Designing a minibinder against bacterial 6-carboxy-5,6,7,8-tetrahydropterin synthase

This site on 6-carboxy-5,6,7,8-tetrahydropterin synthase mixes nonpolar loop residues with helices bearing aromatic and charged side chains. A binder must cover the greasy surface without stranding nearby charges away from water or a partner. All structures and binding outcomes here are computational predictions, not measurements.

Target sequence: MFTVIKRMEISASHKLVLPYRSKCASLHGHNWIITVYCRSSRLNSEGMVVDFTRIKEVVTEKLDHQNLNEVLPFNPTAENIARWVCKQIPQCYKVEVQESEGNIVIYEKDRTEDEKE

Starting binder, 64 residues: NEEIKEKIKGMNDVEFMKFLTRMFKRNARKLLKKKGKKDIDDFDIWFEFQEEFPELRREWRKLQ

The predicted pose of the binder on its target:
């Protein structure tokens, strides 16, 4: 079993669509740190679990330098972003999203019989 | 189509997001059931139609 980890920084703005008053409901920006955890018992024909460059492209092409409310189909909480990133990469089992210093969300796939090897 | 445009004209962002989610819920359930997924949450709806939601939101914003 091989595990690969890719840590990336993106710059993006968001606001949270909330039914109550909050500073998060106004458009504001973060330097997001996104860490993607992928694993496989098999390597591809190039000897990789997944190409680190592919992980970066999948994440940054959609999110970097963007207004997340414009490009994503949901309220762009750190939780929703983490889940969305994880679903972009088949080998991904865990994503960590740091919105700002001290504000960290981790999404982990639950292991099921359908997801075993 | 024109009836939908009139209905959504007066909505705010929260209302419009709920409206879109509800509009696609039935279709998302049908598609995901074919893939073996019986229980879906709103994220499943958003992800299944992730190309459509931003486009529809842009079109809605033009009506405002």
């Amino acid at each position: 079993m091989f595990t690969v980890i890719k840590r990336m920084e993106i710059s993006a703005s968001h606001k949270l669509v909330l039914p109550y008053r909050s500073k998060c409901a106004s458009l504001h920006g973060h330097n997001w740190i996104i860490t993607v955890y992928c694993r496989s018992s098999r390597l591809n024909s190039e000897g990789m679990v997944v190409d680190f460059t592919r992980i970066k492209e999948v994440v940054t092409e959609k999110l970097d330098h963007q207004n997340l409310n414009e490009v994503l189909p949901f309220n762009p909480t750190a939780e929703n972003i983490a889940r969305w990133v994880c679903k972009q990469i088949p080998q991904c089992y865990k994503v960590e999203v740091q919105e700002s210093e001290g504000n960290i969300v981790i999404y982990e796939k639950d292991r099921t019989e359908d997801e075993k090897e | 189509n024109e009836e939908i445009k009139e209905k959504i004209k007066g909505m705010n962002d929260v209302e419009f997001m709920k409206f879109l989610t509800r509009m696609f819920k039935r279709n998302a359930r049908k598609l995901l059931k074919k893939k073996g997924k019986k229980d879906i949450d709103d994220f499943d709806i958003w992800f299944e139609f992730q190309e459509e939601f931003p486009e529809l939101r842009r079109e809605w914003r033009k009506l405002q």

Mutations always refer to the binder, which initially meets the target mainly through its third helix.

(1) The first design is D13E+P54L+R61Q. D13 only grazes target V17, P54 rests on target P73, and R61 pairs with target E70. The modelled interface improves greatly, and all three mutations are kept. E13 forms a salt bridge with target K15 and packs against V17, L54 spreads over target V71, L72 and P73, and Q61 has no lasting partner. Longer reach at 13 and 54 plausibly helps, though the contributions cannot be separated.

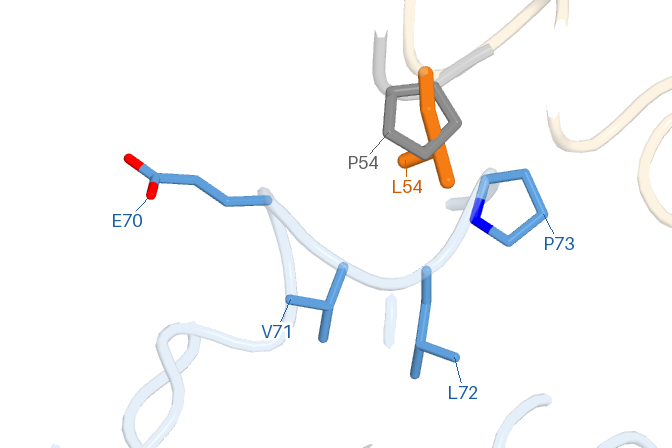
P54L beside target E70, V71, L72 and P73, with the old side chain gray, the new one orange and target residues blue. Only one of the repeated predictions is pictured each time, with dashes for its possible hydrogen bonds; the discussion ignores those that don't recur across predictions.

(2) L20Q replaces a second-helix leucine that makes no stable contact with the target. Predicted affinity increases, and the mutation is carried forward. Q20 also lacks a stable contact, but binder R57 now forms a salt bridge, and Q61 a hydrogen bond, with target E70. The effect is probably indirect.

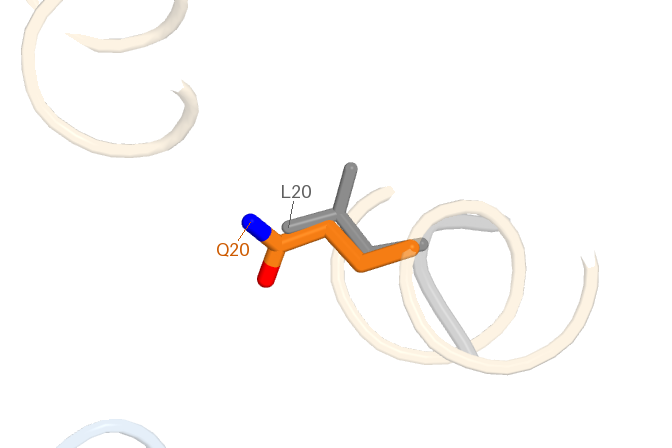
L20Q, with no target residue near enough to draw.

(3) In E13I+K35R+F47L+L54N, the old E13 engages target K15 and V17, F47 lies against target W84 and K87, L54 covers target V71 to P73, and K35 has no partner. Predicted binding is much weaker than for design 2. I13 loses the salt bridge, L47 loses W84, and N54 trades its packing for a hydrogen bond to the V71 backbone. Reduced nonpolar coverage is one likely cause.

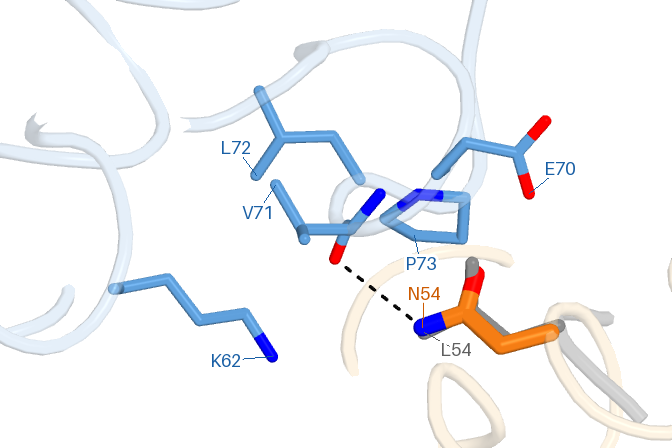
L54N among target K62, E70, V71, L72 and P73.

(4) G36Q+F47E+Q50S+Q61N changes a noncontacting glycine, the ring against target W84 and K87, and the glutamines hydrogen-bonded to target W84 and E70. The modelled interface deteriorates sharply. E47 gains a salt bridge with K87, but neither it nor S50 reaches W84, and N61 lets go of E70. The new ion pair apparently cannot make up for these losses.

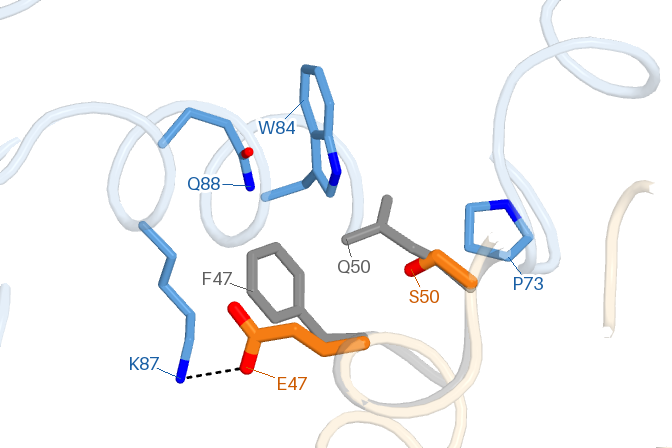
F47E and Q50S near target P73, W84, K87 and Q88.

(5) Next comes F43N+D44E+R57M. F43 nestles among target F74, N80, R83, W84 and K87, D44 pairs with R83, and R57 engages target E70 and the N69 backbone. Predicted affinity decreases steeply. The complex cannot be placed with confidence, so new contacts are unknown; putting a small amide in the aromatic ring's place is a plausible culprit.

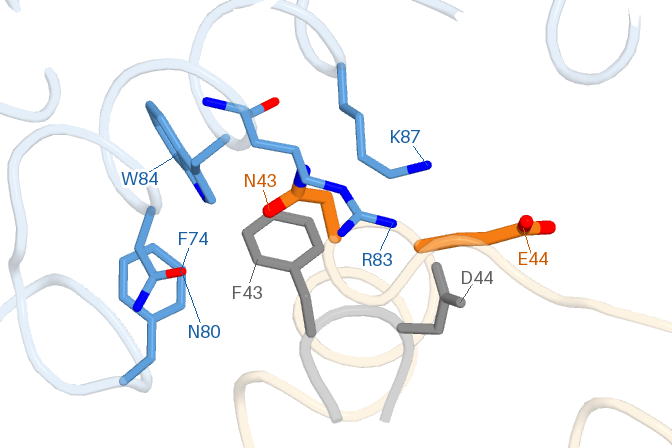
F43N and D44E, overlaid on the earlier design's pose, with target F74, N80, R83, W84 and K87.

(6) V14F+D41Q+Q61F alters a valine touching target V17 and P19, an aspartate paired with target R83, and the glutamine bonded to target E70. This design is predicted to bind far more weakly. Neither phenylalanine finds a lasting contact, Q41 only hydrogen-bonds to R83, and binder D44 and R57 lose their salt bridges. Leaving R83 without acidic partners may account for part of the decline.

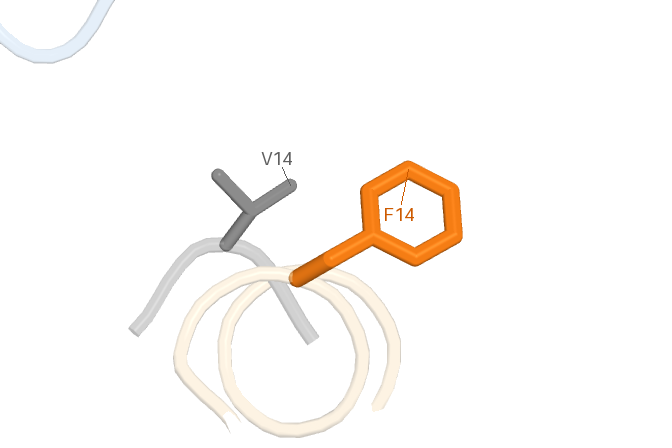
V14F, with the old binder overlaid on the new pose and no target residue near enough to draw.

(7) L31I exchanges a leucine that has no persistent target contact for its isomer. Predicted binding is essentially unchanged, and design 2 remains the best design so far. I31 stays off the interface too, and a new salt bridge between binder K37 and target E113 brings no evident benefit.

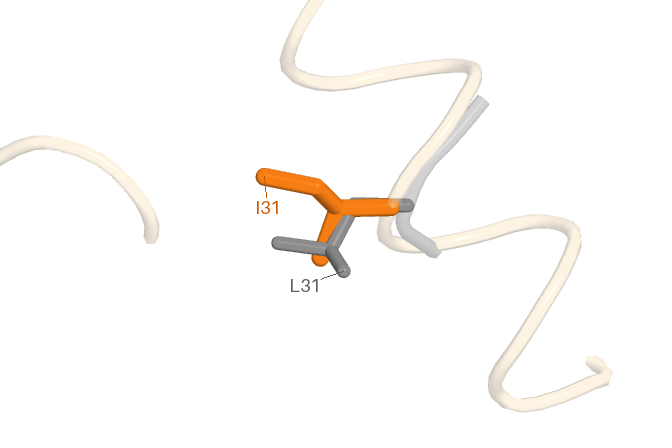
L31I, with no target residue in drawing range.

(8) In V14L+M23K+A28G+F53I, the old V14 touches target V17 and P19, F53 touches target P73, and M23 and A28 have no lasting partners. Predicted binding is stronger, making this the best design so far. L14 and I53 keep the same partners, K23 and G28 acquire none, and the bridge from binder R57 to target E70 disappears. A better aliphatic fit is possible, but the contacts do not explain the gain.

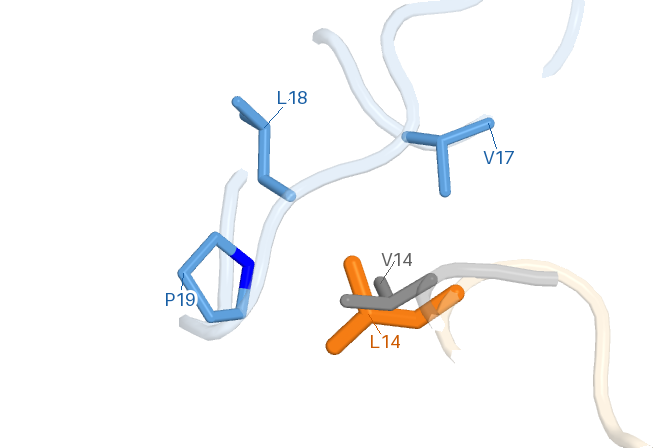
V14L beside target V17, L18 and P19.

(9) F43L, on its own, replaces the ring lodged among target F74, N80, R83, W84 and K87. Relative to design 8, the modelled interface deteriorates severely. L43 retains only R83 and K87, and binder D41 and D44 both lose their bridges to R83, with D44 turning to K87. Hydrophobicity alone seems insufficient: the broad ring probably fills this site and holds the neighbouring ion pairs in register.

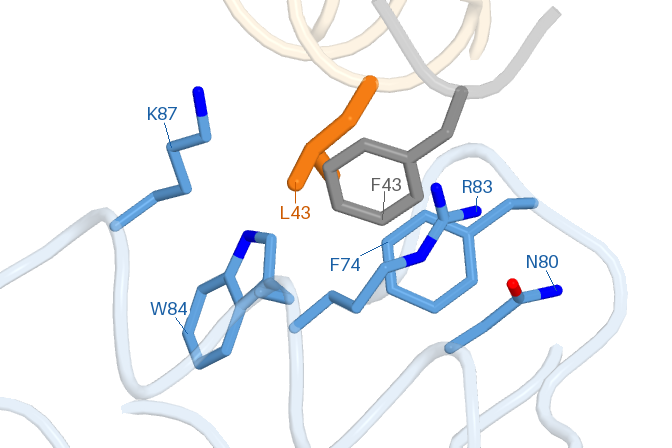
F43L amid target F74, N80, R83, W84 and K87.

(10) L14V+Q50E+I53F+L54A restores the starting residues at 14 and 53, which face target V17, P19 and P73. It also changes Q50, on target P73 and W84, and L54, on target V71 to P73. Predicted affinity decreases substantially. E50 keeps the glutamine's contacts and adds a salt bridge to target K62, but V14 misses P19 and A54 loses contact altogether. Uncovering the loop at position 54 likely contributes.

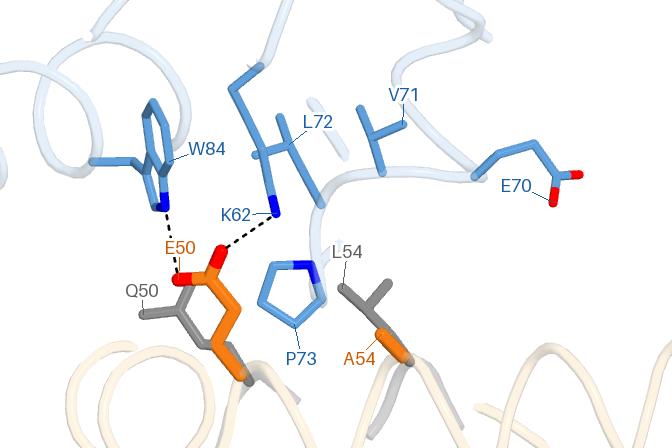
Q50E and L54A with target K62, E70, V71, L72, P73 and W84.

(11) E13F+Q20R+Q50D+L54R replaces the partner of target K15, along with Q20, which just brushes target P73, and Q50 and L54, which pack against it. Predicted binding is far weaker. No reliable pose emerges, although charges at 50 and 54 might be costly to bury against the nonpolar loop.

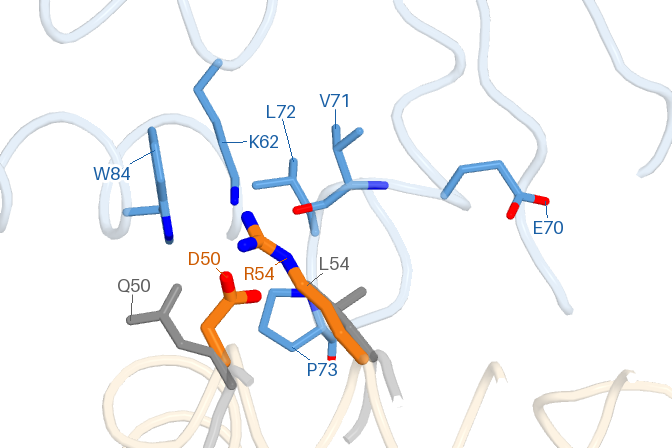
L54R and Q50D, overlaid on the earlier design's pose, near target V71, L72, P73 and W84.

(12) E13M+F43L+L54I+Q61I changes the side chains that meet, respectively, target K15, the cluster around W84, the P73 loop and E70. A large decrease in predicted affinity follows, and the binder's placement is uncertain. F43L is damaging alone in design 9 and may suffice here, so little can be inferred about the other mutations.

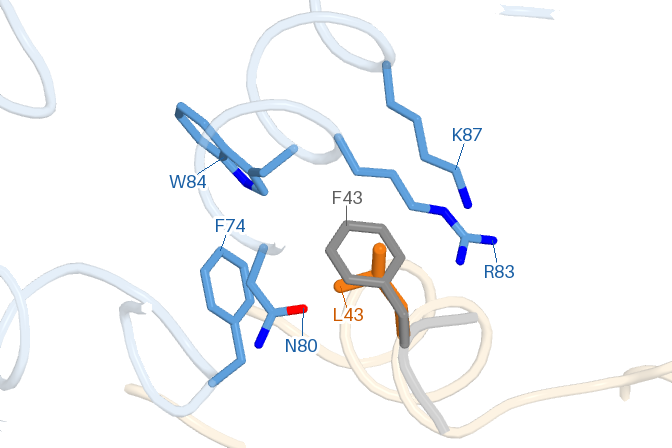
F43L next to target F74, N80, R83, W84 and K87.

(13) W46V shrinks a tryptophan that packs against target F74. The design is predicted to bind more weakly. V46 still touches F74 and adds target P73, while binder Q20 gains a hydrogen bond to the P73 backbone. Despite these additions, valine presumably buries less surface than the indole.

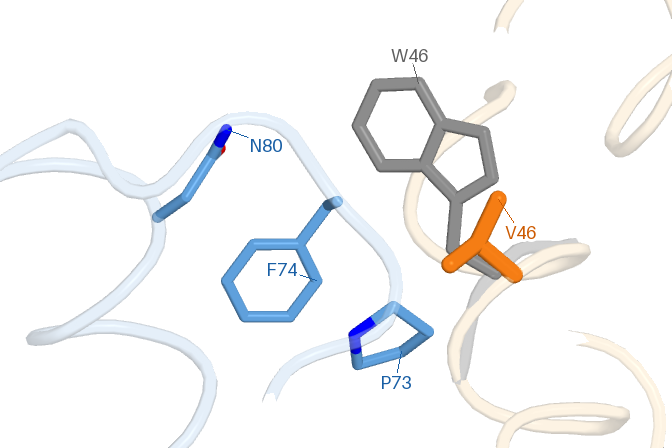
W46V beside target P73, F74 and N80.

(14) I53V removes one carbon from a side chain resting on target P73. The modelled interface deteriorates. V53 keeps that contact, perhaps less snugly, and binder K37 comes near the like charge of target K87; either could contribute.

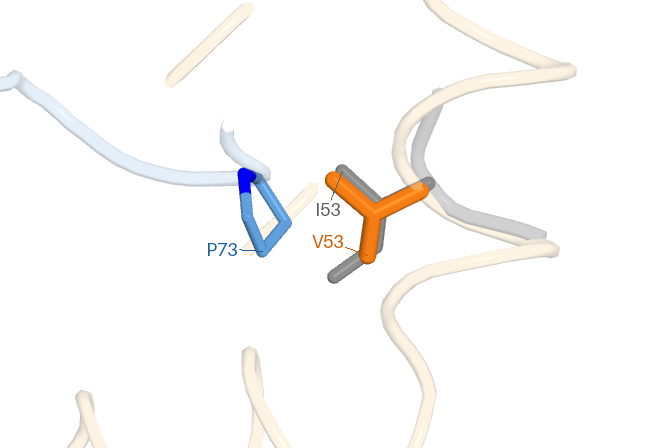
I53V against target P73.

(15) D41W+F47I+Q61Y places hydrophobic residues where D41 pairs with target R83, F47 packs against target W84 and K87, and Q61 bonds to target E70. Predicted binding is much weaker. Without a trustworthy pose, the loss of an ion pair and of the ring beside W84 can only be suspected as causes.

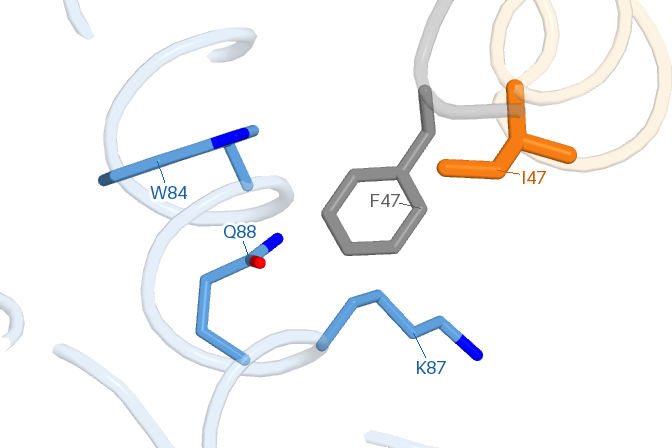
F47I near target W84, K87 and Q88.

(16) L14F+F47M+L54Y swaps the leucines on target V17 and P19 and on target V71 to P73, together with the ring against target W84 and K87. Predicted affinity decreases markedly. F14 adds target L18, and Y54 keeps its packing while hydrogen-bonding to target K62 and the V71 backbone. However, M47 loses K87, and binder Q50 loses its bond to W84. The disturbance around W84 may outweigh the added contacts.

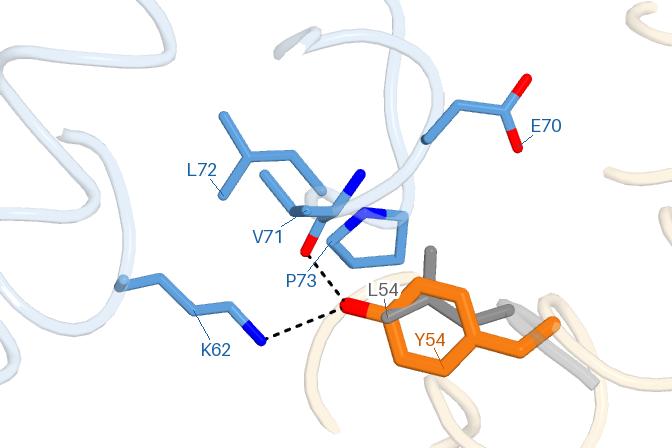
L54Y with target K62, E70, V71, L72 and P73.

The best design overall is design 8, which carries D13E+V14L+L20Q+M23K+A28G+F53I+P54L+R61Q. Its interface is modelled with confidence, and it is predicted to bind far more tightly than the starting binder.

Final sequence: NEEIKEKIKGMNELEFMKFQTRKFKRNGRKLLKKKGKKDIDDFDIWFEFQEEILELRREWQKLQ

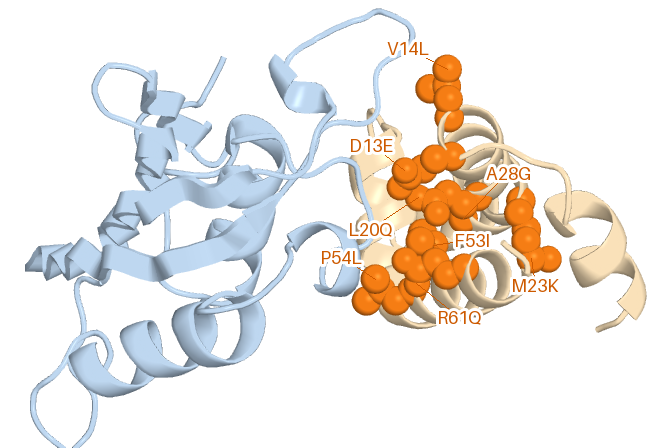
The final complex, with the target pale blue, the binder pale orange and side chains that differ from the start as orange spheres.

The predictions favor an aromatic centre on the binder's third helix: F43 among target F74, N80, R83, W84 and K87, W46 on F74, and F47 on W84 and K87. Single mutations support F43 and W46, whereas the case for F47 rests on combinations. The target loop from V71 to P73 suits substantial aliphatic side chains, namely binder I53 and L54. On the second helix, binder L14 and M17 cover target V17 and nearby loop residues, although M17 is never varied.

Around this core, the favored design places binder acids against target bases, E13 with K15 and both D41 and D44 with R83. Binder Q50, R57 and Q61 hydrogen-bond to target W84, the N69 backbone and E70, respectively, and polar Q20 is preferred to leucine. The predictions argue against shrinking positions 43, 46 or 53 and, less directly, against replacing F47, making position 54 small or polar, or giving up nonpolar packing for an extra salt bridge.